The target was an SMI1/KNR4 family protein from Gammaproteobacteria.

Target sequence: MNFEEFSKLIAEKKRSNPIWFQLEGDAPSSKEEIYQLEANIDAQLPDEYRQFVTKFGSGYFAFSAVYSPNPDSNFPLEKTNFNNQGIRKNYIIFSENGSGDHYGFQVSEKKCSSGVFFWDHELEEWHRTEYSNLFAFLASTALNNNE

Starting minibinder sequence: MRRRRRRRYARLRRRLRKLYDEAQGATIDRLEAIIDRVEDLGPELEEYADPDSPAGKYFHDSILAVLERQLEAMRAAQ

Structure prediction before any mutation:
Amino acid sequence: MNFEEFSKLIAEKKRSNPIWFQLEGDAPSSKEEIYQLEANIDAQLPDEYRQFVTKFGSGYFAFSAVYSPNPDSNFPLEKTNFNNQGIRKNYIIFSENGSGDHYGFQVSEKKCSSGVFFWDHELEEWHRTEYSNLFAFLASTALNNNE
Amino acid sequence: MRRRRRRRYARLRRRLRKLYDEAQGATIDRLEAIIDRVEDLGPELEEYADPDSPAGKYFHDSILAVLERQLEAMRAAQ
């Protein structure tokens, strides 16, 4: 899913399900905040993450959470990755399900790929998901009312 | 043969999501009932949430706060 398609989907969901957007997220991030975050975690985040936090903000997003460049967020990406160094080898975690599992981007040569991986805390392993990027992940997990 | 924490939490999270969705367009009486059910889920969600998880820590309380503000706004408009 590309940024234009994702932006249209958000606009549609804001019209059809406005209550999903009543959980207040963090303000959109500046390029400087993103660059500082990437320096602190020693990795480049995917272009889709940069586009998302610049346009839509971070933290709460409908029924999901996207970890934030803002260190004062309820969902700070840097602090969360620091506190989970045991599971993040070659990954940067960017979301969670609330019960101990995480979603992450795989890192190679200090650069994240766009594909989404899942940390299963019960199996203690990373698995590739069907989500090709952050937008596909959020479309399925945050902007979908499937049970 | 133990039930996994993830499955219990996911079930409670789906119930919370359904209640939240039902609040859109609800009457005052319906919203009051929804808030009561959301409140009842709090202890169970806390029991199965990862205690170090921001989503597990904040999500239920934030949803409840949204619903309570909606109820107050609706009552003020009566």
């Amino acid at each position: 899913m590309n940024f234009e398609e994702f932006s249209k989907l958000i606009a549609e969901k804001k019209r059809s399900n406005p209550i999903w957007f009543q959980l207040e997220g963090d303000a959109p991030s500046s390029k400087e905040e993103i660059y500082q975050l990437e320096a602190n975690i020693d990795a480049q985040l995917p272009d889709e993450y940069r586009q998302f936090v610049t346009k839509f903000g971070s933290g709460y997003f409908a029924f999901s959470a996207v970890y934030s460049p803002n260190p004062d967020s309820n969902f700070p990406l840097e602090k969360t990755n620091f506190n989970n160094q045991g599971i993040r080898k070659n990954y940067i975690i960017f979301s969670e399900n609330g019960s101990g599992d995480h979603y992450g981007f795989q890192v190679s040569e200090k650069k994240c790929s766009s594909g989404v991986f899942f940390w299963d805390h019960e199996l203690e392993e990373w698995h590739r998901t069907e989500y090709s990027n952050l937008f596909a992940f959020l479309a399925s997990t945050a902007l979908n009312n499937n049970e | 043969m133990r039930r996994r924490r993830r499955r219990r939490y996911a079930r409670l999270r789906r119930r919370l999501r359904k209640l939240y969705d039902e609040a859109q367009g609800a009457t005052i009486d319906r919203l009051e009932a929804i808030i009561d059910r959301v409140e009842d889920l709090g202890p169970e969600l806390e029991e199965y949430a990862d205690p170090d998880s921001p989503a597990g820590k904040y999500f239920h309380d934030s949803i409840l706060a949204v619903l309570e503000r909606q109820l107050e706004a609706m009552r003020a408009a009566q």

All complexes were modelled, and the binding outcomes drawn from them are predictions rather than measurements.

The first variant, R17I with A23Y, was computed to be essentially neutral, and the starting design remained the parent. In binder helix 1, Ile17 still lay against target Phe63 but could not supply the arginine's hydrogen bond to the Asn144 backbone. Binder Tyr23 reached further than alanine, resting on target Ile19 and hydrogen bonding to Gln22, so gain and loss may have cancelled.

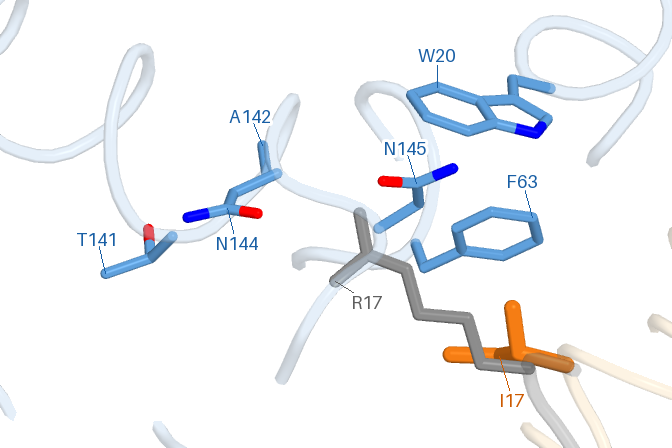
R17I near target Phe63 and Asn144, with the old side chain in gray, the new one in orange and target residues in blue. Here and below, any dashes link polar atoms that lie close in one sampled model; the text goes by what most predictions agree on, which may be fewer bonds.

Combining Y9N and R14H made the modelled interaction much weaker. The binder's Tyr9 ring had covered target Gly98 and Ser99, whereas the smaller asparagine only hydrogen bonded to Ser99. Binder His14 lost the arginine's contact with target Glu147, and the pose shifted, suggesting that helix 1 relied on the reach of the original side chains.

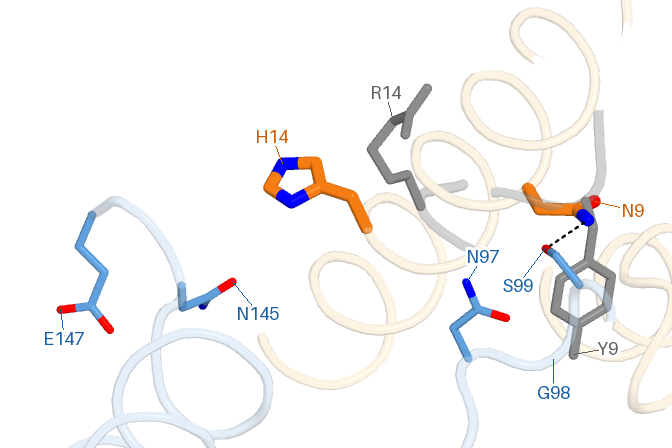
Y9N and R14H beside target Gly98, Ser99, Asn145 and Glu147.

A variant carrying R17Y, S53N, S62L and V66T was far inferior by the score. Binder Tyr17 met target Trp20, Phe63 and Asn145 but gave up the Asn144 bond, while loop residue Asn53 retained a bond to target Glu96. In helix 3, Leu62 traded a hydrogen bond with target Tyr60 for contact with Gln22 and Leu23, which the more polar Thr66 abandoned. The binder shifted, bringing its Asp50 near the like charge of target Glu96.

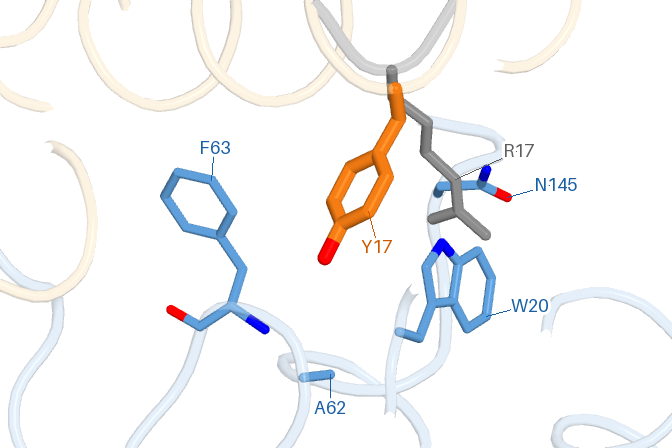
R17Y near target Trp20, Phe63 and Asn145, with the old binder laid onto the new pose.

Together, R6K, Y20E, Y58F and F59W were computed to be highly unfavorable, and the binder could not be placed reliably. In the parent, Arg6 had formed salt bridges with target Asp101, Asp120 and Glu122, and Tyr20 had rested on target Ile19 and Phe63. Binder Tyr58 had touched target Asn74, and Phe59 had lain among Leu23, Tyr60 and Phe63. Putting a charge against nonpolar surface at position 20 was one plausible cause.

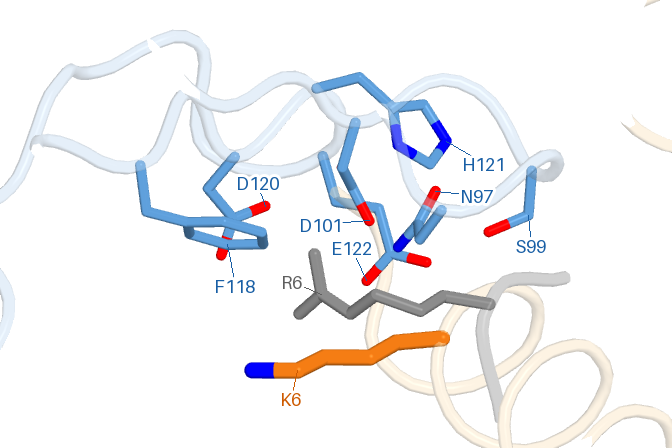
R6K near target Asp101, Asp120 and Glu122, with the variant laid onto the parent's pose.

With Y20I and A23F, the modelled interaction became far weaker and had no well-defined geometry. Isoleucine preserved hydrophobicity at binder position 20 but removed the ring and the hydrogen bond to the target's Ile19 backbone. Since position 23, which had only grazed Ile19, had earlier tolerated tyrosine, the loss of Tyr20 was the likelier cause.

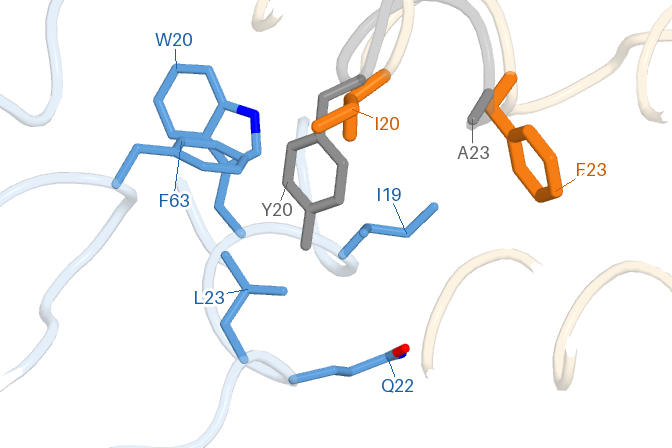
Y20I and A23F beside target Ile19, Trp20, Gln22, Leu23 and Phe63.

The set R4S, Y9T, A49Y and L67D scored as greatly inferior, yielding no dependable complex. Of the replaced binder residues, only Tyr9 had made substantial contact; Arg4, Ala49 and Leu67 had merely brushed target Glu122, Gly98 and Ile19, respectively. Threonine probably covered less of the Gly98 loop, and aspartate in place of leucine may have destabilized helix 3.

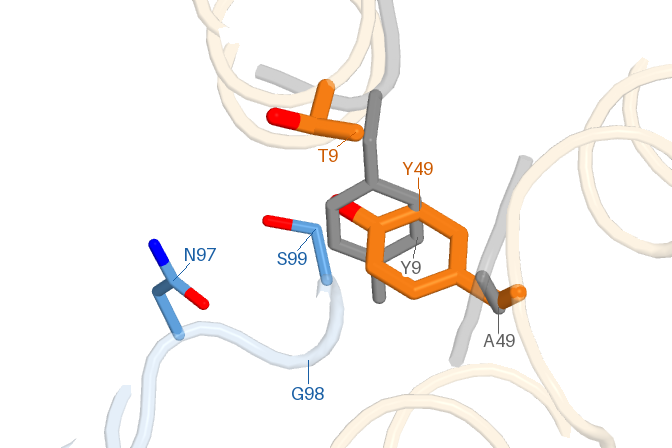
Y9T and A49Y near target Asn97, Gly98 and Ser99, with the variant laid onto the parent's pose.

Introducing Y20E, Y48F, A49H and Y58S was computed to be strongly unfavorable, again leaving the binding mode uncertain. Binder positions 48 and 49 had been marginal neighbours of target Ser99 and Gly98. The other mutations removed rings that had met target Ile19, Phe63 and Asn74, and probably mattered more.

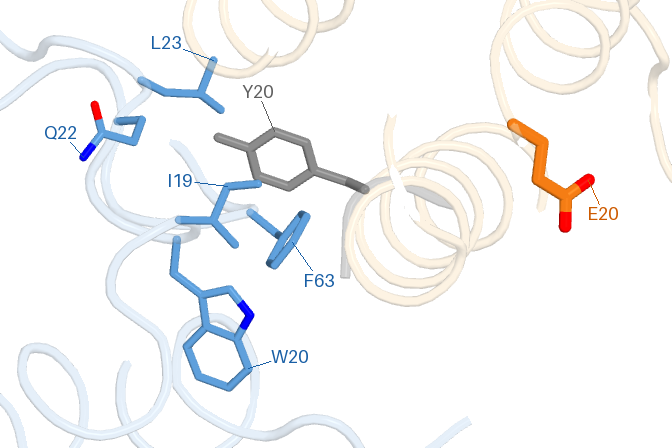
Y20E near target Ile19 and Phe63, with the variant laid onto the parent's pose.

The modelled interaction weakened sharply with R6M, F59I, I63Y and Q70M, and no trustworthy placement emerged. Methionine could not reproduce the salt bridges of binder Arg6. Helix 3 simultaneously lost the ring that had met target Tyr60 and Phe63, gained bulk beside Leu23 and changed a peripheral neighbour of Ile19, so the effects could not be separated.

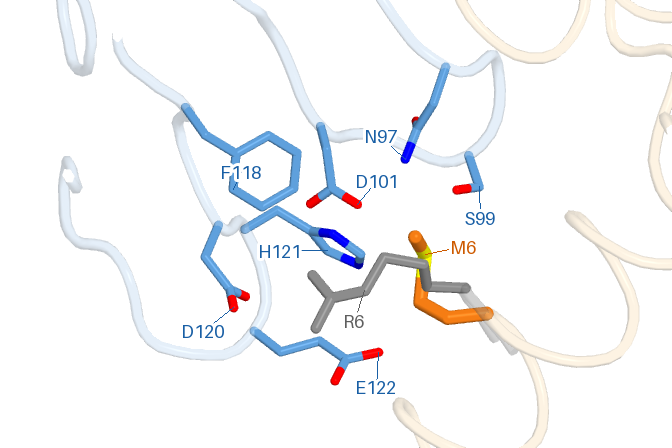
R6M near target Asp101, Asp120 and Glu122, with the variant laid onto the parent's pose.

The pair M1S and P54N was superior by the score and became the new parent. At the start of binder helix 3, Asn54 kept proline's contact with target Phe75 and added a hydrogen bond to the Asn74 backbone, which proline cannot donate. Binder position 1 made no lasting contact in either form, although nearby Arg2 and Arg6 now engaged target His121. Either mutation could have contributed.

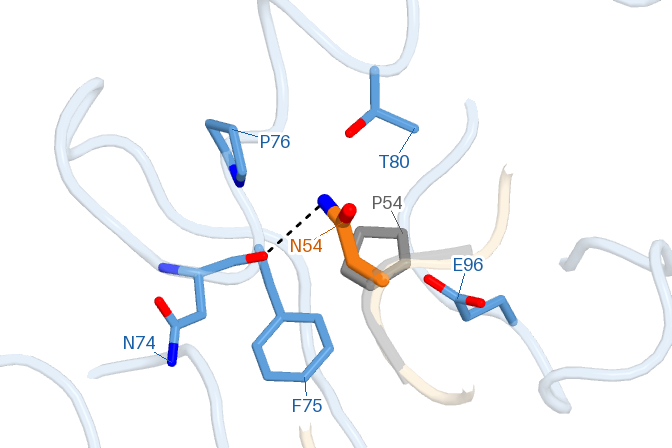
P54N beside target Asn74, Phe75 and Glu96.

Against this parent, R2M, R13K, F59Y and V66G were computed to be very unfavorable. Binder Met2 touched target Glu122 but lost the His121 hydrogen bond and Glu124 salt bridge. Lys13 retained only the backbone bond to target Phe63, while Tyr59 kept Tyr60 and Phe63 but left Leu23, Ser64 and Phe75. Gly66 vacated the target's Gln22 and Leu23 surface and may also have loosened helix 3.

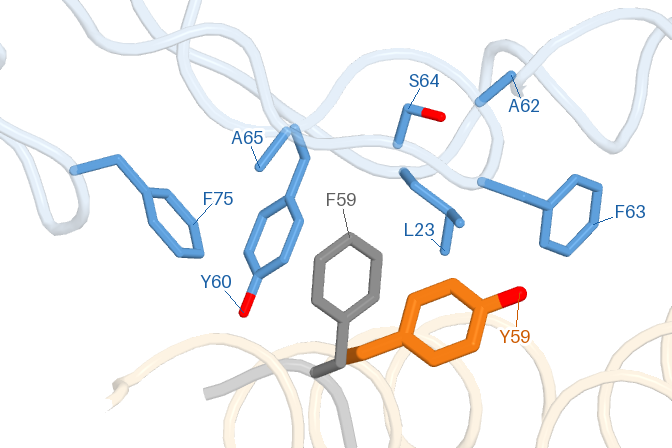
F59Y among target Leu23, Tyr60, Phe63, Ser64 and Phe75.

R2K with Y20H gave a weaker modelled interaction. Binder Lys2 lay against target His121 and Glu122 without the arginine's polar bonds. His20 stayed on target Ile19 and bonded to Gln22, but lost Phe63 and the Ile19 backbone bond, consistent with a smaller ring spanning this patch less well.

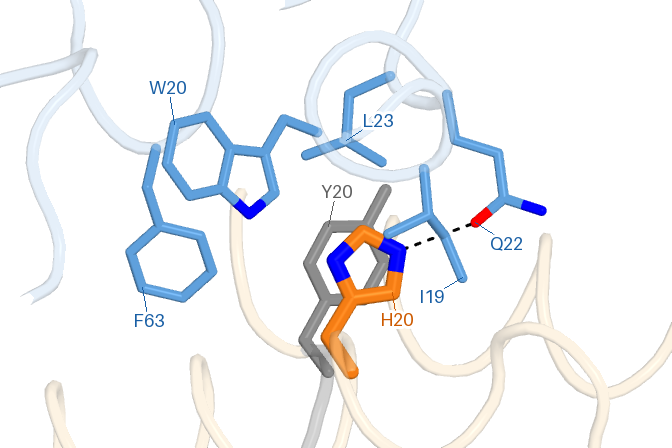
Y20H beside target Ile19, Gln22 and Phe63.

The variant bearing R17M and A55S was inferior by the score. Binder Met17 touched target Phe63 and Asn145 but could not bond to the Asn144 backbone, while Ser55 preserved the contacts with target Glu96 and added Phe75. The missing bond may have gone uncompensated here, unlike in the R17I variant; binder Arg13 and Leu16 also slipped off Phe63.

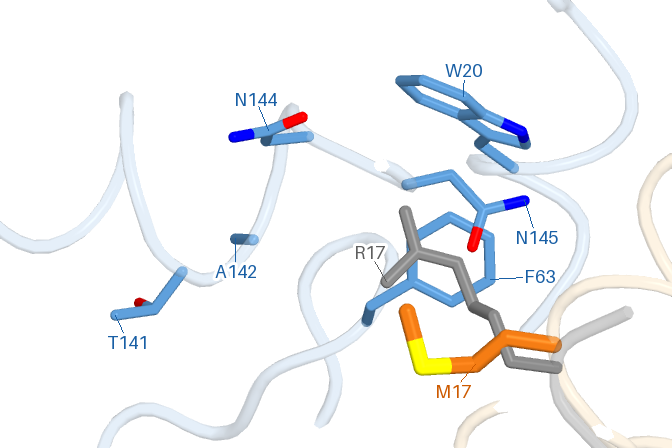
R17M near target Phe63, Asn144 and Asn145.

R3A, Y9F, R14Y and R17Y were jointly computed to be unfavorable. Binder Phe9 still covered target Gly98 and Ser99, and Tyr14 met Asn146 as well as Glu147. However, Ala3 forfeited a salt bridge with target Glu122, and Tyr17 bonded to the Phe63 backbone instead of Asn144, apparently displacing binder Arg13.

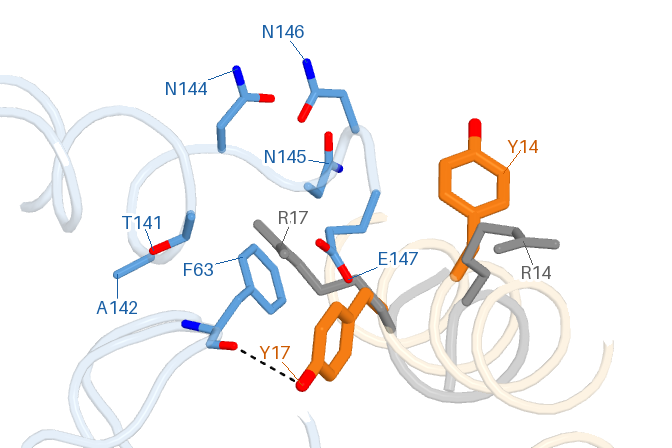
R17Y and R14Y near target Phe63, Asn144, Asn146 and Glu147.

With L16Y, R17K, G56A and Q70K, the modelled interaction grew stronger, and this variant became the parent. Binder Lys17 kept target Phe63 and the Asn144 bond, while adding contact with Asn145 and a bond to the Glu147 backbone. A flexible chain ending in an amine plausibly suited these backbone carbonyls. Binder Tyr16 left Phe63, and neither Ala56 nor Lys70 made persistent contact, although alanine may have steadied helix 3. No mutation was tested alone.

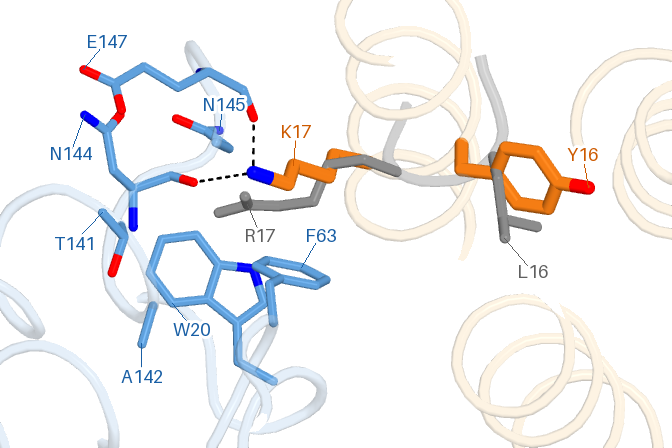
R17K and L16Y near target Phe63, Asn144, Asn145 and Glu147.

By the score, the combination R3L, R6H, K17E and Y58G was far inferior. Binder Leu3 left target Glu122, and His6 met Asn97 and Ser99 instead of forming salt bridges with Asp101 and Asp120. Glu17 remained on target Phe63 but could not donate bonds to backbone carbonyls. Gly58 surrendered the tyrosine's bond to the target's Glu24 backbone and most of its contact with Tyr60, Asn74 and Phe75.

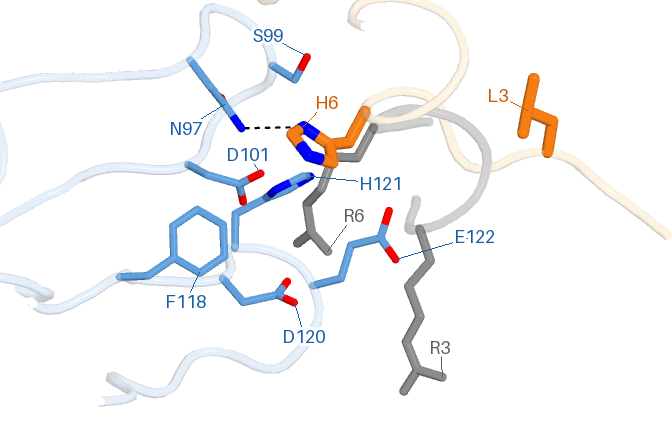
R6H and R3L near target Asn97, Ser99, Asp101, Asp120 and Glu122.

The mutations Y9T, K17F, D21R and R69L left the modelled interaction much weaker and shifted the pose. Binder Thr9 came away from target Gly98 and Ser99, Phe17 retained only Phe63, and Arg21 lost the aspartate's hydrogen bonds to Trp20 and Asn145. Binder Leu69 found target Ile19, apparently too little to offset these losses along helix 1.

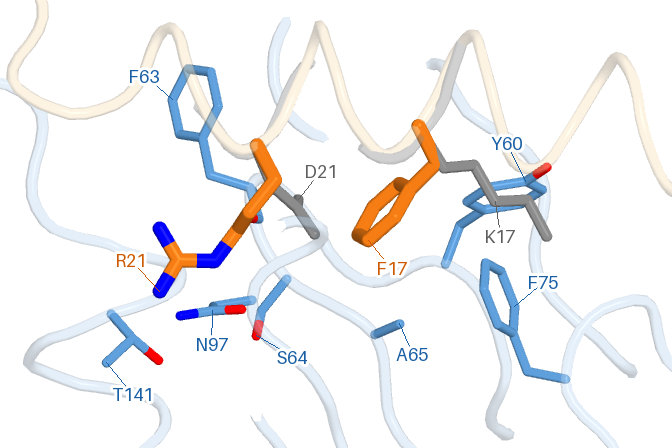
K17F and D21R with target Tyr60, Phe63 and Asn97, the old binder laid onto the new pose.

Pairing Y20H with Y58R was computed to be highly unfavorable. This time binder His20 kept the target's Ile19 backbone bond and Phe63, but lost Trp20 and Leu23. Arg58 stayed on target Phe75 and gained a salt bridge with Glu96, while giving up Glu24, Tyr60 and Asn74. The new charge pair seemed a poor substitute for broad aromatic contact.

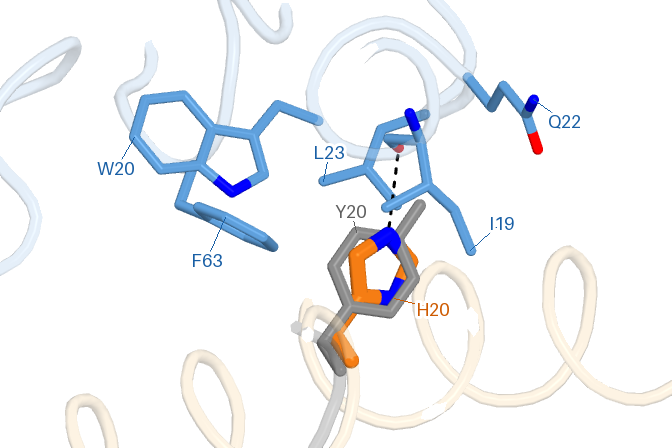
Y20H among target Ile19, Trp20, Leu23 and Phe63.

The best design therefore carried M1S, L16Y, R17K, P54N, G56A and Q70K. It was far superior to the starting design by the score, with a confidently predicted interface.

Final sequence: SRRRRRRRYARLRRRYKKLYDEAQGATIDRLEAIIDRVEDLGPELEEYADPDSNAAKYFHDSILAVLERKLEAMRAAQ

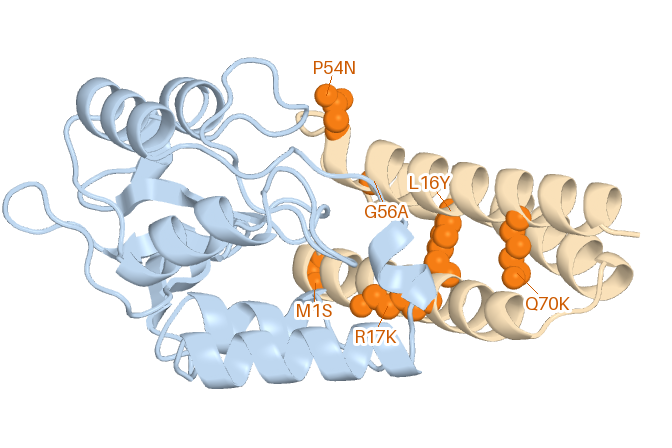
The final complex, with the target in pale blue, the binder in pale orange and side chains differing from the start as orange spheres.

Although the mutations always came in groups, the predictions favored a consistent pattern. Binder Tyr20 covered the target's hydrophobic Ile19, Trp20, Leu23 and Phe63 patch, Tyr58 met Tyr60, Asn74 and Phe75, and a ring at position 9 lay over Gly98 and Ser99. Binder Arg6 complemented target Asp101 and Asp120, while Arg13 and Lys17 donated hydrogen bonds to the backbone at Phe63 and around Asn144. Supporting contacts came from binder Asp21, bonded to target Trp20 and Asn145, and from nonpolar Ile63 and Val66 near Leu23 and Ile19. Asparagine at position 54 was also part of a favored variant. The predictions argued against replacing the rings at binder positions 9, 20 and 58 with smaller or charged residues, removing the positive charge at position 6, or placing an acidic or aromatic side chain at position 17.